# Reading a nanobody interface one round at a time

The target is a DUF4198 domain-containing protein from Gammaproteobacteria.

Target sequence: MTVKNLAACALALLTVGVSLQAQAHRAWMLPSATVLSGDEAWVTVDGAISNSVFYFEHHPLRLDQLEVRSPSGKSVEAQNQAQGMYRSVFDVELVEDGTYTLEIHNNGVFARYKLDGETKRWRGTFDEIDEIPDGVDDLSMSETDRRIQVFVTKGAPTPGTFKVRGEGLEMQPITHPNDLFAGEAAQFRFLLDGKAAAGLEVTVIRDGIRYRDQVNEQVLKTNEDGVVEILWDEPGMYWLEAESELDSKKLEDASRHVGYSATLEVLPL

Starting nanobody, numbered sequentially along the chain: EVQLVESGGGLVQAGGSLRLSCVASGIIFSLAFMAWYRQPPGNERDWVATISRRRSYYADSVKGRFTVSRDNAKNTLYLQMNSLEPEDTATYYCWDNAYPIWGQGTLVTVSS

This is the structural model for those sequences.
Amino acid sequence: MTVKNLAACALALLTVGVSLQAQAHRAWMLPSATVLSGDEAWVTVDGAISNSVFYFEHHPLRLDQLEVRSPSGKSVEAQNQAQGMYRSVFDVELVEDGTYTLEIHNNGVFARYKLDGETKRWRGTFDEIDEIPDGVDDLSMSETDRRIQVFVTKGAPTPGTFKVRGEGLEMQPITHPNDLFAGEAAQFRFLLDGKAAAGLEVTVIRDGIRYRDQVNEQVLKTNEDGVVEILWDEPGMYWLEAESELDSKKLEDASRHVGYSATLEVLPL
Amino acid sequence: EVQLVESGGGLVQAGGSLRLSCVASGIIFSLAFMAWYRQPPGNERDWVATISRRRSYYADSVKGRFTVSRDNAKNTLYLQMNSLEPEDTATYYCWDNAYPIWGQGTLVTVSS
């Protein structure tokens, strides 16, 4: 399974990237609340893929790689998972006080080739690459690594849930993601494969896109230490995304697309 | 080079007070979300307090007795511990999340 043409990989990247963005633009999880108090605490989470962030339009978010990490760093099982036409849903019981990370981390492979004069698109896992027929024309391949996160807190925000994995794009909060307020700046440190991600473009979009003339996105860049500073003008739910493109280390003559996204709630002062 | 150094621990009688310090170097201290943890002998580390730029938060077991504060000019995080109880005996650690890094710890022993 050797990709022999870097120009074809670049075209497949653009096509695969556009196909991912065009068919499944923005992947997100939206919790029923980000900060809760009291003895009984549950969050319900919607997961979806849509063009308009936080609106159910295109696809449910697959939950097979969902991980919930407790304030003490332990795994928590999500409950009542269901998948509809335009969203997935699950519940999390917040037994421990503190901050939880809800994360979906996916890796995948995309390929484009010609077989019998027809252009074919294939997607799968690394283990499934053998499904691509031998001897196809114009084979180009790329891999993706995407991490989607949301954070919820019962009681006070705590840092024990945050973990560096060393793979793909990751965000390490300098400002706690459940301690965000309109009129205050927040700082987040981005890592790419465990190292500071300098010069990374970070896009931030507030909820309510359908009722505005413009998306009103902020586009920012990380500094030399991988740090971006974000000032929130208004309270609400925000979607944050960062992306980068690398050469694949696993697939010859292929690109690697890395992505990070998070849902963040900014509270009023 | 990022480093956190705790100090101020020691032996104190129940009902007494101690003030712990954590000096940070190599980080952007003024906006950092930082925390105090403690590890009682033979137990896991427990969260004690969190401080952001403008807010502080406390575990129920220490609320009203402990106060976290910061001096941005000195890159120093403080924990004022009052009305100490034998159950407060632990090694106290400060933590910065962004790198992430623990300090070395400072031992507090509260005698009955």

Nothing here comes from measurement; every structure and every effect on binding is a computed prediction.

## CDR1 and the CDR2 arginine R54

Should S30->P be a priority when choosing binders to make? Yes, predicted binding rises. Neither serine nor proline at this CDR1 position keeps a steady contact with the target. Elsewhere, binder F29 gains contact with target I174 and V227, and binder F33 with target P157, while binder Y99 leaves target R189. Proline restricts the backbone, so it may help by shaping the loop. This design becomes the running best.

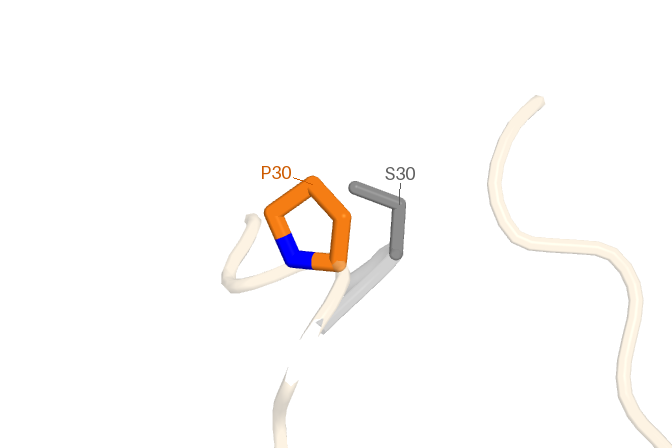
S30->P is shown with the old side chain gray and the new one orange; target residues, blue in these close-ups, are too distant to appear here. Each close-up shows one of several predicted models, with close polar atoms joined by dashes; some don't hold up in repeat predictions, and the text doesn't count them.

Does the F33->Y + R54->L variant hold the target more tightly? Seemingly not; its predicted grip loosens greatly. Binder F33 lies against target P157, T158, P159 and H176, and its backbone hydrogen bonds to that of target I174. Tyrosine keeps the bond but loses P157 and T158, and binder T50 loses its hydrogen bond to the target's P157 backbone. In CDR2, leucine cannot replace R54's salt bridge to target E184. Either swap could be costly, and both are dropped.

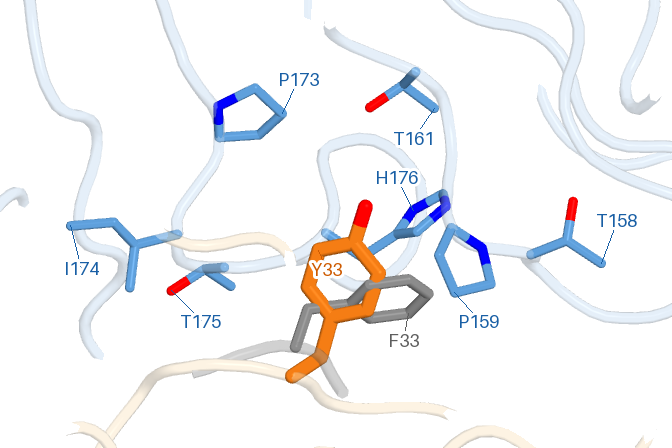
F33->Y is shown among target residues including T158, P159, I174 and H176.

Would F29->W + R54->P bind better or worse than the running best? Worse, the prediction says. Tryptophan in CDR1 keeps target I174 and V227 and also reaches Q187 and D225, but proline at binder position 54 only grazes target E184. The missing salt bridge may outweigh the broader contact, though the bulky ring or the rigid proline could itself be a burden. Neither swap stays.

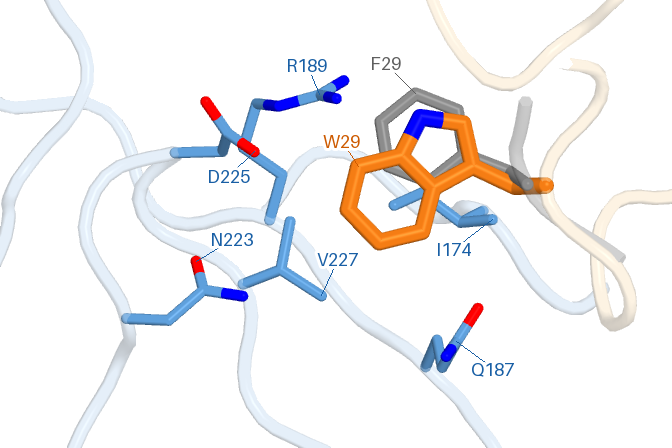
F29->W is shown with target I174, Q187, D225 and V227.

## Around the target's P157, P159 and D179

Does Y57->W + Y99->T improve, impair or maintain binding? It likely maintains it, going by the prediction. In CDR2, tryptophan covers target A156 and P157 as Y57 does, but gives up the hydrogen bond to target D179. In CDR3, threonine loses Y99's backbone hydrogen bond to target Q172. Binder D60 also ends up clear of the like-charged target D97. Both bonds may be dispensable, or the changes may offset each other. The running best is unchanged.

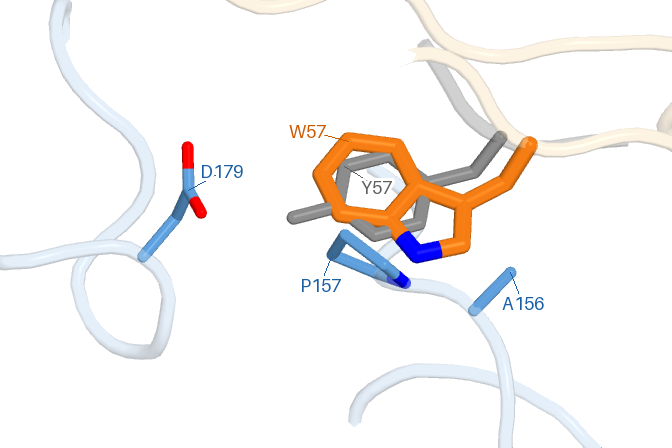
Y57->W is shown with target A156, P157 and D179.

After F33->L + A35->M, does the binder bind more or less avidly? Much less avidly, as modelled. Leucine loses F33's contact with target T158 and P159, and the longer methionine, also in CDR1, now touches both. The binder's framework residues Y37 and W47 lose target P159 and T158 respectively, and binder T50 again loses its hydrogen bond. Methionine may crowd a spot that suits alanine, while leucine lacks the flat face of a ring. The pair is discarded.

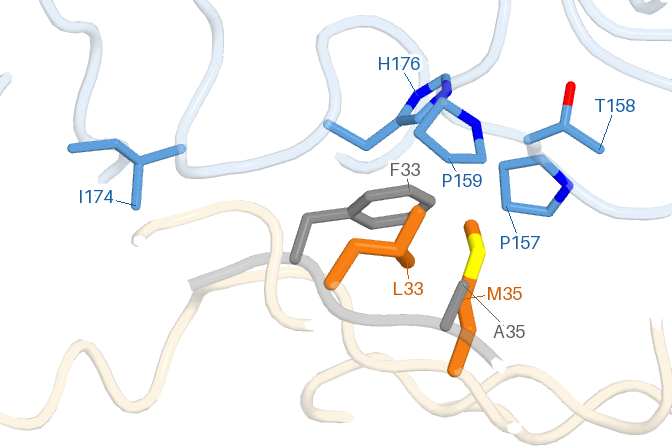
F33->L + A35->M is shown with target P157, T158, P159, I174 and H176.

Does R55->H + Y57->F deserve priority? No, predicted binding falls. Binder R55, in CDR2, forms salt bridges with target D179 and E184 and rests against F181. Histidine, shorter and mostly neutral, keeps only F181. Phenylalanine preserves Y57's contact with target A156 and P157 but has no hydroxyl for D179. Since the Y57->W design tolerates losing that hydrogen bond, the salt bridges look the likelier cause. Both swaps are left behind.

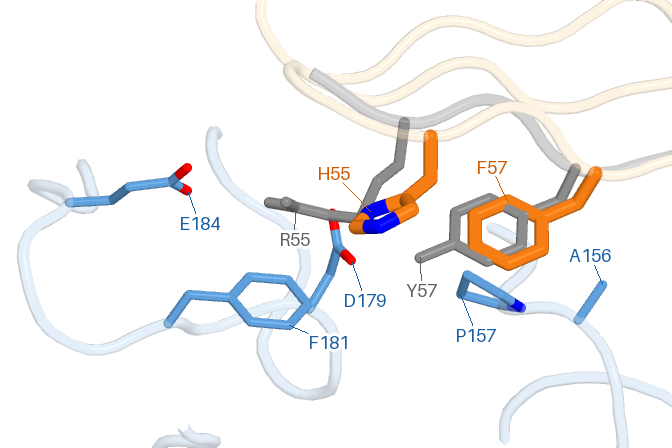
R55->H + Y57->F is shown with target A156, P157, D179, F181 and E184.

Does the L31->I + F33->W variant grip the target more tightly? Seemingly not; its computed hold is far weaker. In CDR1, L31 touches target A185, A186 and Q187, and isoleucine loses A185. Tryptophan at 33 loses target T158, P159 and the backbone bond to I174, and binder T50 lets go of target P157. Binder N97 picks up a bond to I174 but leaves target F162. The larger ring probably fits poorly, although its effect is not isolated. Neither swap is kept.

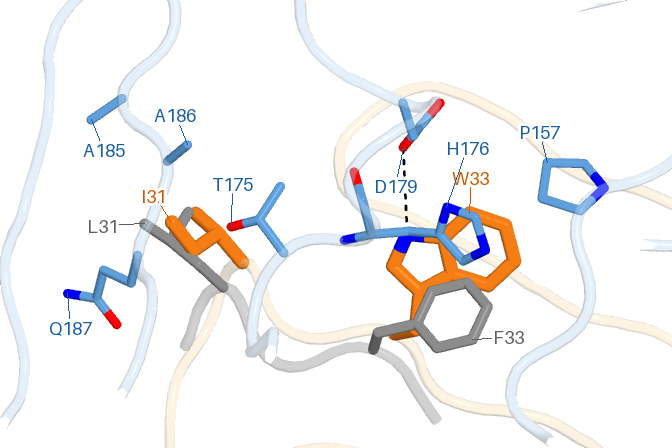
L31->I + F33->W is shown with target residues including P157, H176, A185, A186 and Q187.

## The CDR3 asparagine and CDR2's polar contacts

Would S52->L + N97->H bind better or worse than the running best? Far worse, by prediction. In CDR2, leucine trades S52's hydrogen bond to target D179 for contact with P157, H176 and D179, putting a greasy group beside a charge. In CDR3, N97 hydrogen bonds through its backbone to target Q172 and also bonds to the P173 backbone. Histidine touches target F162 and P173 but makes neither bond. A new salt bridge from binder R53 to target E184 does not rescue the design, which is set aside.

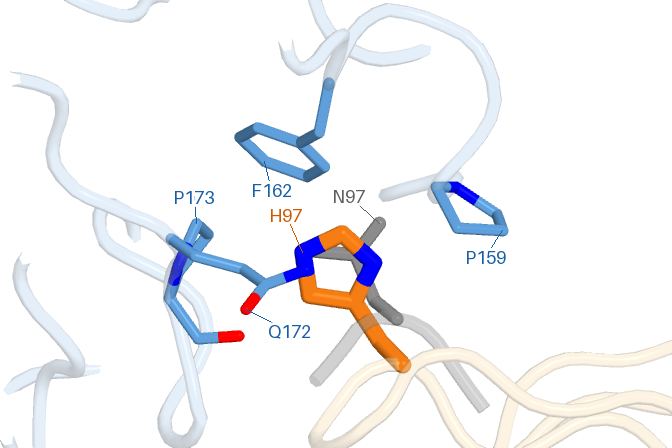
N97->H is shown with target P159, F162, Q172 and P173.

Is R55->K + N97->D expected to improve, impair or maintain binding? It likely impairs it severely. Lysine retains the positive charge but finds no steady contact, suggesting that target D179, E184 and F181 need arginine's reach and broad, flat tip. Aspartate at binder position 97 keeps the backbone bond to target Q172 and forms new hydrogen bonds with G160 and T161. However, it lacks asparagine's side-chain donor and loses the bond to the target's P173 backbone. The running best stands.

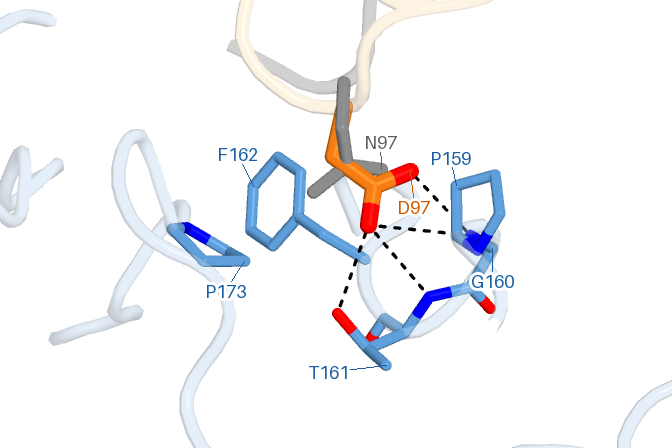
N97->D is shown with target P159, G160, T161, F162 and P173.

## CDR1 beside the target's I174 and Q187

After F29->L + L31->D, is binding more or less avid? More avid, the prediction suggests. Leucine at 29 keeps target I174 but loses V227. Aspartate at 31 keeps only Q187 of the old target contacts and sits near the like-charged target E229. These local changes do not explain a gain. Binder F33, though, shifts from target P157 and T158 toward F162, I174 and T175, so CDR1 may be better seated. Both swaps enter the running best.

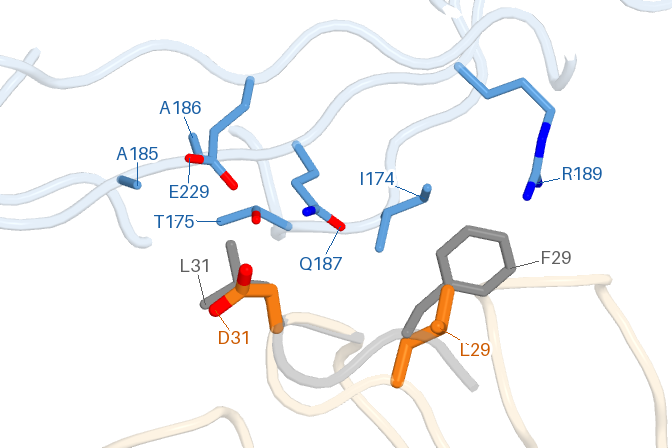
F29->L + L31->D is shown with target residues including I174, A185, Q187 and E229.

Should D31->N + F33->Y move up the list of binders to make? No, predicted binding falls sharply. Asparagine removes the charge near target E229 and makes a backbone hydrogen bond to T175, but loses Q187. Tyrosine retains only H176 of F33's target contacts, lying instead by P157 and D179, and the backbone bond to I174 disappears. With both F33->Y designs faring so poorly, the added hydroxyl is the natural suspect. Neither swap carries forward.

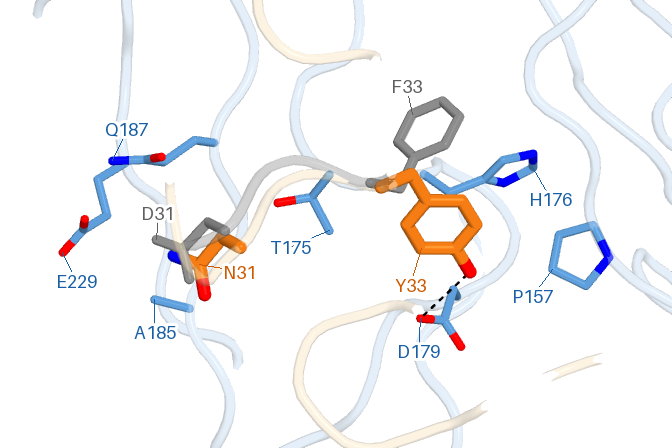
D31->N + F33->Y is shown with target residues including P157, T175, H176, D179 and Q187.

## CDR2's outer side chains and the CDR3 loop

Does the Y57->S variant cling to the target more tightly? Seemingly not; its predicted grip is much looser. Binder Y57 lies against target A156, P157 and D179 and hydrogen bonds to D179. With serine, the complex cannot be placed reliably, so no new contacts can be described. This lone swap, read alongside the tolerated tryptophan, suggests that a broad aromatic surface matters more here than a hydroxyl. Tyrosine stays.

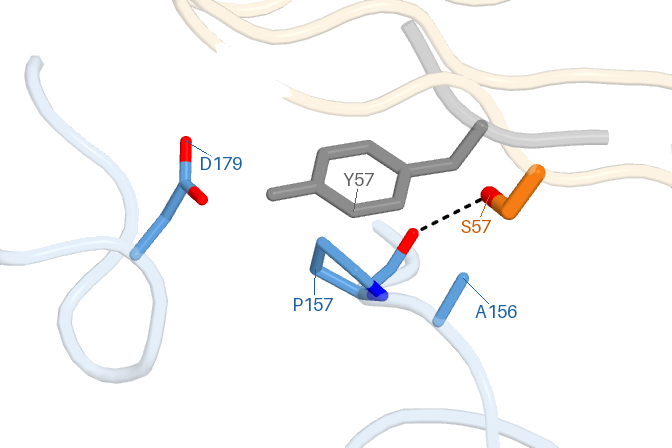
Y57->S is shown with target A156, P157 and D179.

Would N97->L + P100->A bind better or worse than the running best? Much worse, as computed. Leucine touches target P159, F162, P173 and H176 but loses both of N97's hydrogen bonds. At CDR3 position 100, proline and alanine alike merely brush target Q172. Binder D31 also loses target Q187. All three replacements of N97 lose the bond to the target's P173 backbone, which hints that added packing cannot substitute for it. The pair is dropped.

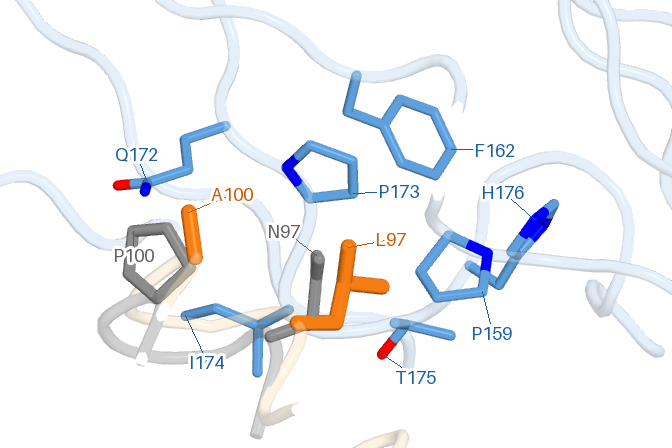
N97->L + P100->A is shown with target residues including P159, F162, Q172, P173 and H176.

Does R55->Y + W95->F improve, impair or maintain binding? It is predicted to impair it. Tyrosine, like histidine earlier, stays against target F181 but forfeits the salt bridges to D179 and E184. In CDR3, phenylalanine still meets target P159, as W95 does. The lost charge pairing is the more evident explanation, though the smaller ring at 95 could contribute. The running best keeps R55 and W95.

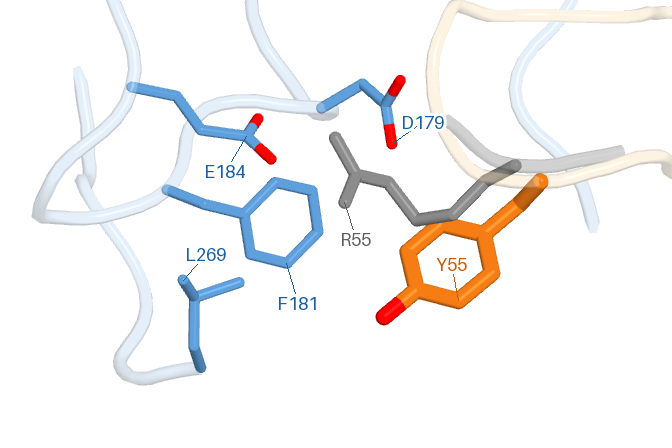
R55->Y is shown with target D179, F181, E184 and L269.

After D31->T + Y99->V, does the binder bind more or less avidly? Apparently neither; predicted binding looks unchanged. Threonine removes the charge near target E229 and hydrogen bonds to Q187 and, through its backbone, to T175. Valine loses Y99's backbone bond to target Q172, and binder F33 slips back toward target P157 and T158. Gains and losses may cancel, and position 99 again appears tolerant. These swaps are not adopted.

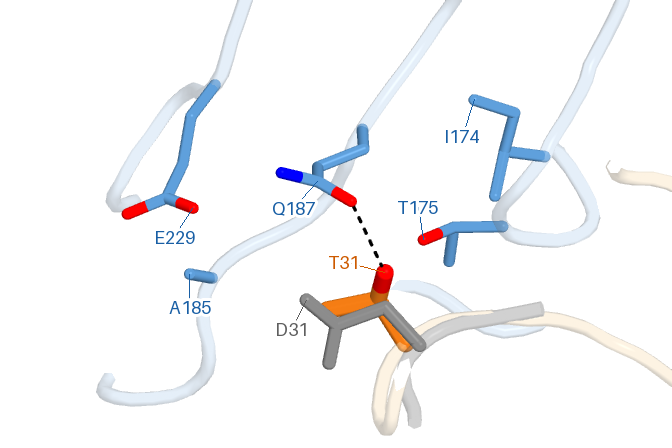
D31->T is shown with target I174, T175, A185, Q187 and E229.

Is A98->N + P100->A worth prioritizing? Yes, predicted binding rises. In CDR3, A98 bonds to target R189 only through its backbone. Asparagine hydrogen bonds to R189, while its backbone takes over the bond to target Q172 from binder Y99. Alanine at 100 has no steady contact, but removing proline may let the loop adjust. The binder's framework residue E44 also gains a salt bridge to target K74. The two swaps share the credit and join the running best.

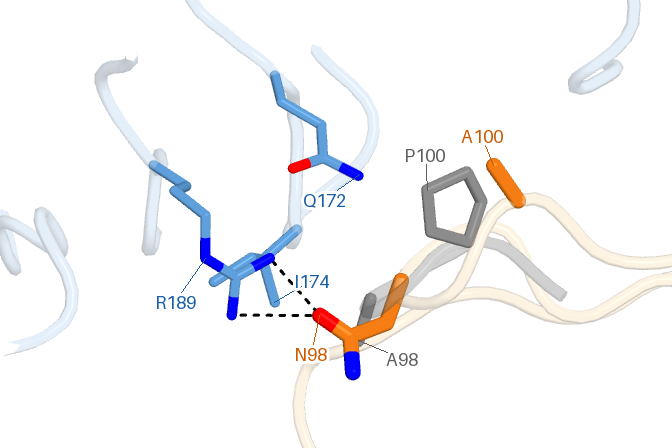
A98->N + P100->A is shown with target Q172, I174 and R189.

## What this target wants

The best design overall carries F29->L + S30->P + L31->D + A98->N + P100->A. It is predicted to bind far better than the starting nanobody, with a confidently modelled interface.

Final sequence: EVQLVESGGGLVQAGGSLRLSCVASGIILPDAFMAWYRQPPGNERDWVATISRRRSYYADSVKGRFTVSRDNAKNTLYLQMNSLEPEDTATYYCWDNNYAIWGQGTLVTVSS

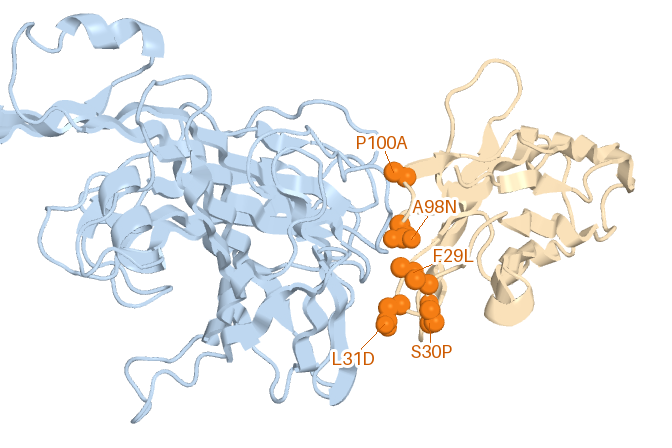
The whole final complex is shown with the target pale blue, the binder pale orange and the side chains that differ from the start as orange spheres.

The predictions favor phenylalanine at binder position 33, set among target P159, F162 and P173 through H176, with its backbone bonded to I174. Around target P159 they favor keeping the binder's small A35 and aromatic Y37 and W95. Binder position 57 needs an aromatic ring, tyrosine or apparently tryptophan, over target A156 and P157.

For the target's acidic D179 and E184, the predictions favor binder R54 and R55, with the small, polar S52 alongside. In CDR3 they favor N97 bonded to the target's P173 backbone, and N98 facing target R189, paired with A100. In CDR1 they favor P30, and L29 together with D31, though threonine also seems acceptable at 31. Position 99 looks permissive.

The predictions argue against resizing F33 or giving it a hydroxyl, cutting Y57 down to serine, replacing either CDR2 arginine at 54 or 55, and trading N97's hydrogen bonds for bulk or charge. Only S30->P and Y57->S are tested alone, so the other preferences are inferred from paired swaps and modelled contacts.